The starting design was a 65-residue minibinder that lay along an exposed strand of Endonuclease II.

Starting design: SREERERRYEEIKAKILFIVQAYAPNMTARELADKLREELGDEGVHVRLVKDEDGMEEIRVSIAQ

Target: MTLEENGFTKIAELFIGDNDRIDRTFAKDPTLKHLIYAFDVDGTVAYIGQTKNLYKRMDSYANGKYWSNTNKSHIEKSEILEDAVRSGLSVSVWIKHCFKIIITTPSGSNVIADLDAEEKRYIEMFDPPLNTKLRSKK

Predicted starting complex, target first:
């Protein structure tokens, strides 16, 4: 099964920018909010995450290791992705927009889709190596 | 009976999940809400589109007894 078969769209390649850090091919875009994102490394889904703001989240992958409050697992993940890019591997960013869906019956309400539920579903589906060892809670 | 209603609820929930998985990648929340109304209109299902405080769109599906 592939990201495309599951409704993900490729929006960027990661590369090493002029400041010798990870950069991406997309500009700031207010529509890149409330989504599930995936990193594909040479055809393998390496990580599944969620964000309310993709532009800010990608900034943390590029620059987060220089911030005083970035957790260790995010830094480790960011370094693995950076090393992949520097080694010449293709690292791409894929996204799927998420909507919250709530079903109400006389007996109660259930949330059947939200960022947490969709992230969990795709992590279970793809079993990405960086989620198994370095799972982010955000 | 309540047992029959619970089976109907689970069937409708499964239909909703299938529709969401098939169409959400290429639709806005409004379009998806409209699609759900179209596919489930005969099931006694009411679909509303609202936003929460963070601007996240919510599709609320009410299944009447």
């Amino acid at each position: 099964m592939t990201l495309e078969e599951n409704g993900f769209t490729k929006i960027a390649e990661l590369f090493i920018g002029d400041n010798d850090r990870i950069d991406r091919t997309f500009a700031k875009d207010p529509t890149l909010k409330h989504l599930i994102y995936a990193f594909d490394v040479d055809g393998t889904v390496a990580y599944i995450g969620q964000t309310k703001n993709l532009y800010k989240r990608m900034d943390s992958y590029a620059n987060g290791k220089y911030w005083s409050n970035t957790n260790k697992s995010h830094i480790e993940k960011s370094e693995i992705l950076e090393d992949a890019v520097r080694s010449g591997l293709s690292v791409s960013v894929w996204i799927k927009h998420c909507f919250k869906i709530i079903i109400t019956t006389p007996s109660g309400s259930n949330v059947i889709a939200d960022l947490d539920a969709e992230e969990k579903r795709y992590i279970e589906m793809f079993d990405p190596p960086l989620n198994t060892k370095l799972r982010s809670k955000k | 009976s309540r047992e029959e209603r619970e089976r109907r609820y689970e069937e409708i929930k499964a239909k909703i999940l299938f529709i969401v998985q098939a169409y959400a990648p290429n639709m806005t929340a409004r379009e998806l809400a409209d699609k759900l109304r179209e596919e489930l209109g005969d099931e006694g299902v009411h679909v509303r589109l609202v936003k929460d405080e963070d601007g996240m769109e919510e599709i609320r599906v009410s299944i009447a007894q």

The binder's second strand paired with target residues Lys100 to Thr104 through backbone hydrogen bonds from Glu57, Ile59, Val61 and Ile63. Its first helix covered target Ile101, Ile103 and Thr105, and its second helix met target Phe99. All structures and binding outcomes here came from computation rather than measurement. Each mutant was made from, and compared with, the best design so far, called the working design.

Met56→Leu/Val61→Met scored about level with the starting design. Within the pairing strand, the shorter leucine kept target His34 and Lys100 but let go of Phe99 and Leu115, while Met61 reached target Ile103. Loss and gain may have cancelled.

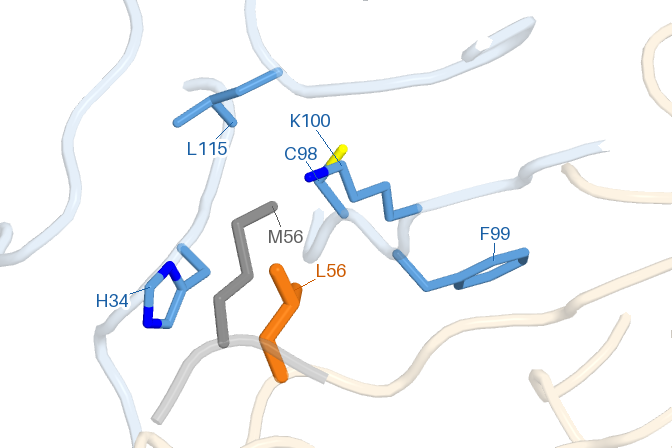
Met56→Leu beside target His34, Phe99, Lys100 and Leu115, with the old side chain gray, the new one orange and target residues blue. In every panel, a dashed line is a polar contact in that particular model; the text goes by what most predictions agree on, which may be fewer bonds.

Met56→His/Gln65→Tyr left predicted binding essentially unchanged. Histidine only grazed target His34, and a salt bridge to target Lys52 and a backbone bond to Lys100 disappeared. At the binder's tail, Tyr65 settled against target Thr105 and Pro106, perhaps compensating.

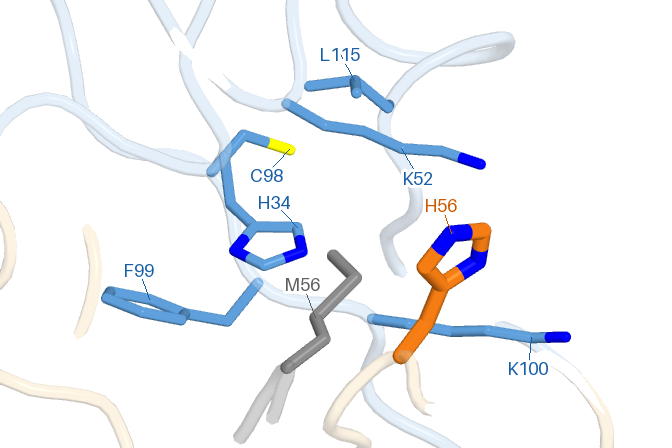
Met56→His with target His34, Lys52, Phe99 and Lys100.

Asp54→Leu/Glu58→Pro was predicted to diminish binding. The two acids, in a loop and the pairing strand, had formed salt bridges with target Lys52 and Lys100, respectively. The mutant could not be placed reliably, but losing both charges and putting proline into a strand were plausible causes.

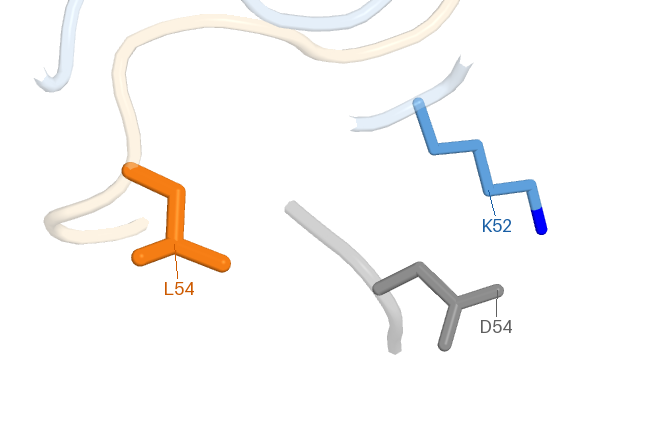
Asp54→Leu near target Lys52, with the mutant laid onto the earlier pose.

Met56→Phe/Glu58→Met made little difference to the score. Phenylalanine left methionine's site for target Lys33, and Met58 traded the salt bridge for packing against target Lys100 and Ile102. That packing may have offset the losses, which included binder Glu57's backbone bond.

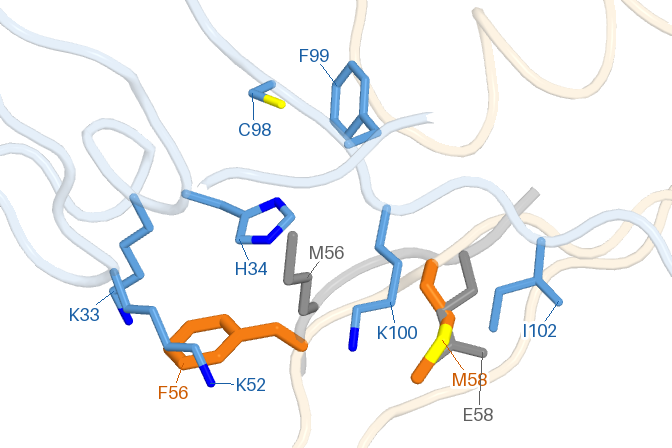
Met56→Phe/Glu58→Met among target Lys33, His34, Lys100 and Ile102.

Gln21→Asp/Val61→Trp scored below the working design. Gln21, in the first helix, had no lasting target contact, whereas Val61 bonded to the backbone of target Ile102 and Thr104. Bulky tryptophan or helix-weakening aspartate could have been responsible, but the pose was too uncertain to tell.

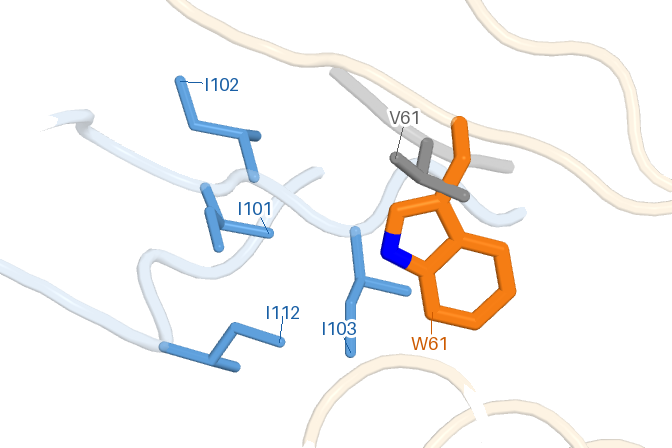
Val61→Trp with target Ile101, Ile102, Ile103 and Ile112.

With Pro25→Gln/Glu57→Phe, predicted binding stayed about the same. Loop residue Gln25 rested on target Gly7, which proline had only brushed, while Phe57 lost the backbone bond to target Lys100. New packing elsewhere, on target Ile101 and Lys33, may have balanced this.

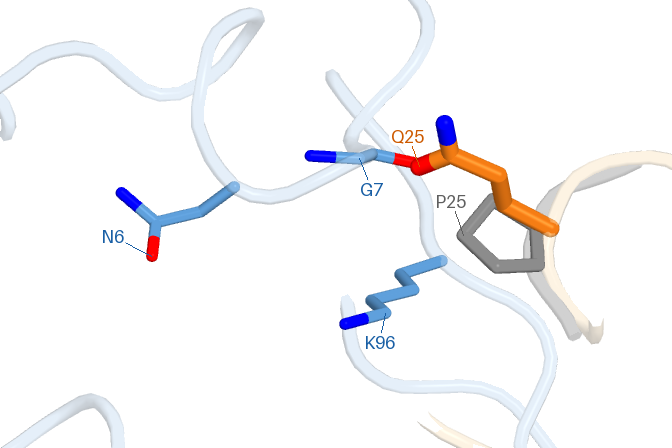
Pro25→Gln near target Asn6, Gly7 and Lys96.

Ala24→Ile/Gly44→Glu was predicted to boost binding greatly, and it became the working design. In the loop after the first helix, alanine had scarcely reached target Phe99; isoleucine packed against it, and neighbouring Pro25 gained a backbone hydrogen bond to target Lys96. Position 44 made no stable target contact before or after. Better coverage of the aromatic ring was thus the likelier explanation, though neither mutation was tested alone.

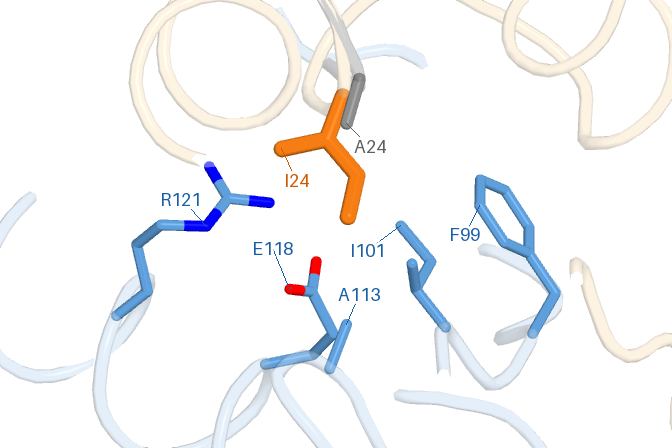
Ala24→Ile with target Phe99, Ile101 and Glu118, the old binder laid onto the new pose.

Met56→Phe/Val61→Ala scored below this new working design. Phe56 exchanged target Leu115 for Lys100, and Ala61 kept its backbone bonds. These contacts did not clearly explain the drop, although alanine generally supports a strand less well than valine.

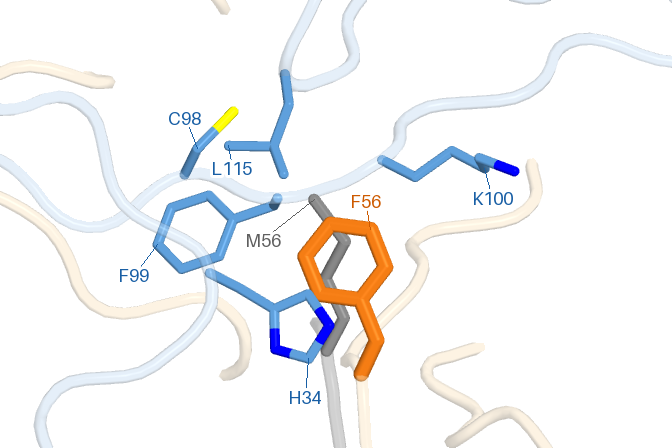
Met56→Phe among target His34, Cys98, Phe99, Lys100 and Leu115.

Leu17→Glu/Ser62→Thr scored above the working design and was carried forward. In the first helix, Leu17 had lacked a steady partner, but Glu17 lay against target Ile112, presumably through its methylene groups, and binder Val20 joined it there. Thr62, like serine, only skimmed target Thr104. Either the closer helix or threonine's preference for strands could have helped.

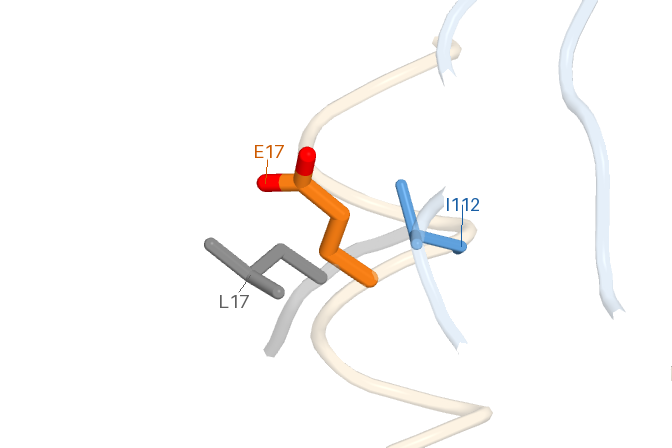
Leu17→Glu beside target Ile112.

Gly55→Ser/Ile63→His was predicted to diminish binding sharply. Position 55 stayed in marginal contact with target His34. At the strand's other end, His63 kept the backbone bond to target Thr104 but lost isoleucine's packing on Ile103 and Thr105, suggesting that backbone pairing needed nonpolar support there.

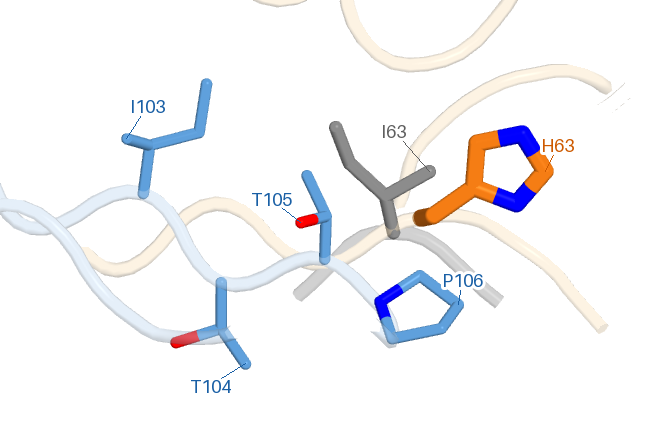
Ile63→His with target Ile103, Thr104, Thr105 and Pro106.

Ile24→Leu/Ile59→Ser fell far below the working design. Leucine still covered target Phe99 and also touched Glu118. Ser59, in mid-strand, retained its backbone bonds but gave up packing on target Phe99 and Ile101. Uncovering that hydrophobic patch was the more probable cause.

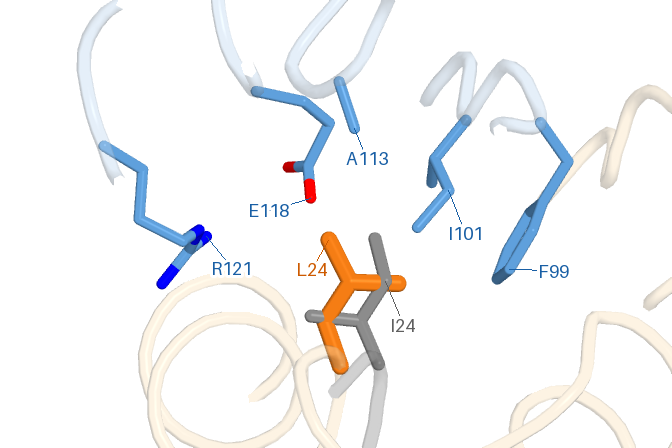
Ile24→Leu near target Phe99, Ile101 and Glu118.

For Glu57→Phe/Glu58→Tyr, the prediction was greatly diminished binding. Phe57 lost the backbone bond to target Lys100, Tyr58 merely preserved packing on Lys100 and Ile102, and the first helix rearranged its contacts. Since Phe57 had been tolerated earlier, removing both acids beside a target lysine may have mattered.

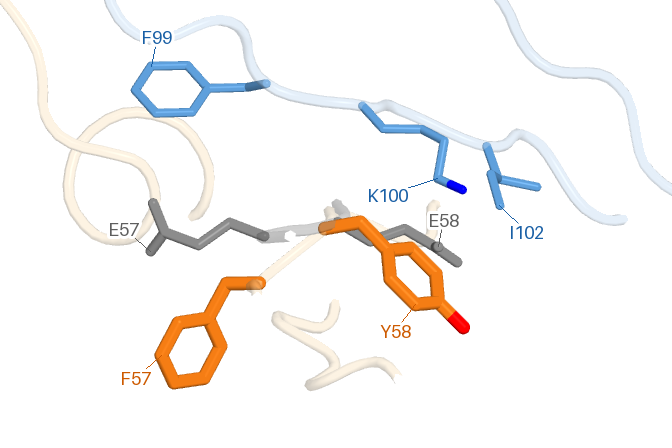
Glu57→Phe/Glu58→Tyr with target Phe99, Lys100 and Ile102.

Ile24→Glu/Glu58→Leu also scored far below the working design. Glu24 still met target Phe99 but lost the backbone hydrogen bond to Lys96, while Leu58 kept its predecessor's packing partners. A charge probably suited the aromatic patch poorly, although the first helix's contacts shifted here too.

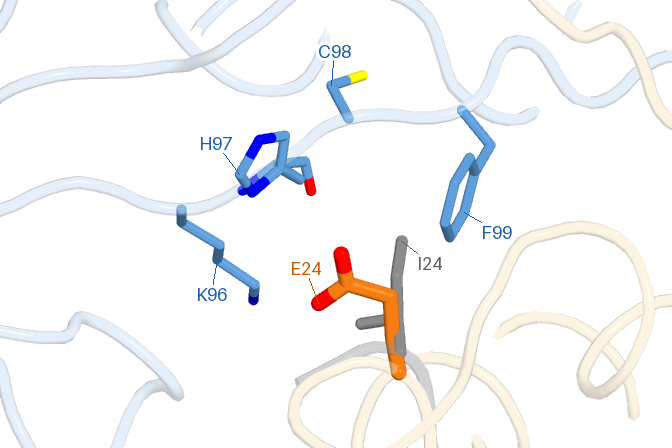
Ile24→Glu near target Lys96 and Phe99, the old binder laid onto the new pose.

Ala29→Ile/Ile63→Gln was predicted to diminish binding. Position 29, in the second helix, remained on target Phe99. Gln63 lost both the packing on target Ile103 and Thr105 and the backbone bond to Thr104, again suggesting that polar side chains fitted this site badly.

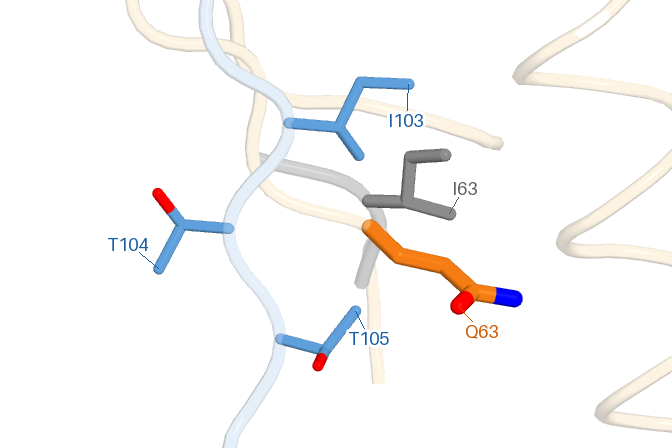
Ile63→Gln beside target Ile103, Thr104 and Thr105.

Ala29→Leu/Arg60→Met scored far below the working design. Alanine had sat against target Phe99, while Arg60, in the pairing strand, had hardly touched target Ile102. Leucine may have crowded the ring, but no dependable pose emerged to show it.

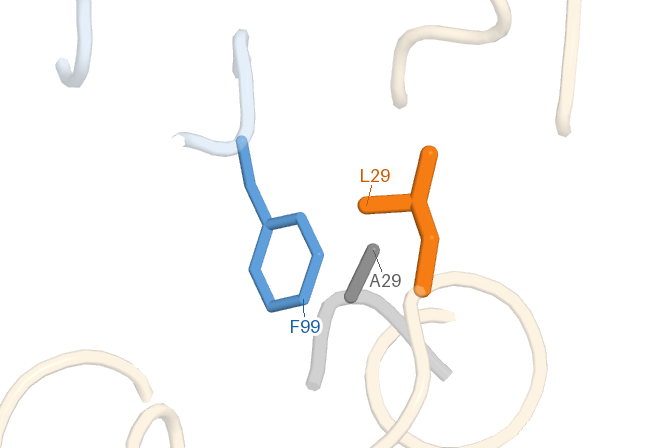
Ala29→Leu with target Phe99.

Arg60→Gln/Thr62→Glu scored on a par with the working design. Before and after, these strand positions only brushed target Ile102 and Thr104, respectively, which could explain their tolerance of a change in charge.

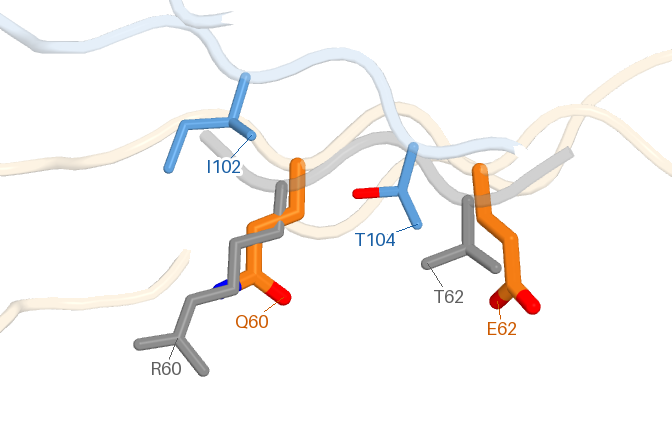
Arg60→Gln/Thr62→Glu opposite target Ile102 and Thr104.

Tyr9→Arg/Leu32→Met was predicted to boost binding, and both mutations were kept. In the first helix, Arg9 held tyrosine's contact with target Pro106 but not Thr105; in the second, Met32 took over leucine's packing on target Phe99. Flexible methionine may have fitted the ring better, but the contacts alone did not explain the gain.

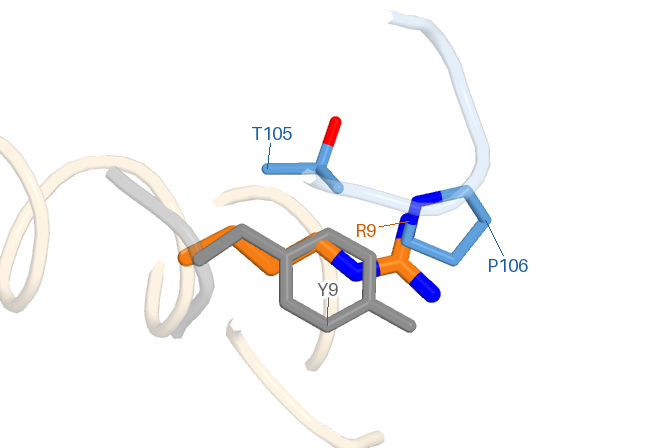
Tyr9→Arg beside target Thr105 and Pro106.

Ile24→Ser/Asp52→Ala scored below the updated working design. Serine gained a hydrogen bond to target Arg121 but surrendered packing on Phe99 and Glu118. Ala52, in the binder's first strand, lost a salt bridge to target Lys100, and the bridges from binder Asp54 and Glu58 vanished as well. Lost packing and lost charge pairing could both have contributed.

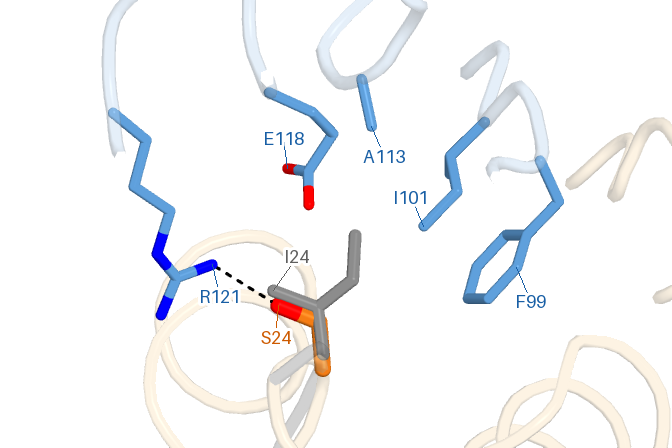
Ile24→Ser with target Phe99, Glu118 and Arg121.

The best design overall carried Tyr9→Arg/Leu17→Glu/Ala24→Ile/Leu32→Met/Gly44→Glu/Ser62→Thr. It scored far above the start, with a confidently predicted interface.

Final design: SREERERRREEIKAKIEFIVQAYIPNMTAREMADKLREELGDEEVHVRLVKDEDGMEEIRVTIAQ

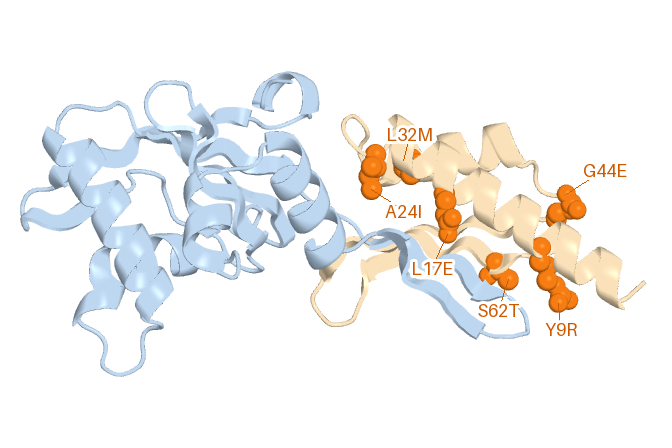
The final complex, with the target pale blue, the binder pale orange and side chains that differ from the start as orange spheres.

Against this target, the predictions favored a binder strand paired with target Lys100 to Thr104 and backed by nonpolar side chains: Ile59 on target Phe99 and Ile101, and Ile63 on target Ile103 and Thr105. They favored surrounding target Phe99 with a sizeable hydrophobic residue at binder position 24, alanine at 29 and, less certainly, methionine at 32. Binder Lys13, Ile16, Glu17 and Val20 covered the target's isoleucines, while acids at binder positions 52, 54 and 58 paired with target Lys52 and Lys100.

Binder positions 60 and 62 accepted other polar residues, and 56 accepted several replacements without gain. The changes to avoid, each seen only alongside a second mutation, were polar residues at 24, 59 or 63, extra bulk at 29, tryptophan or alanine at 61, proline in the pairing strand, and removal of two acids at once near the target's lysines.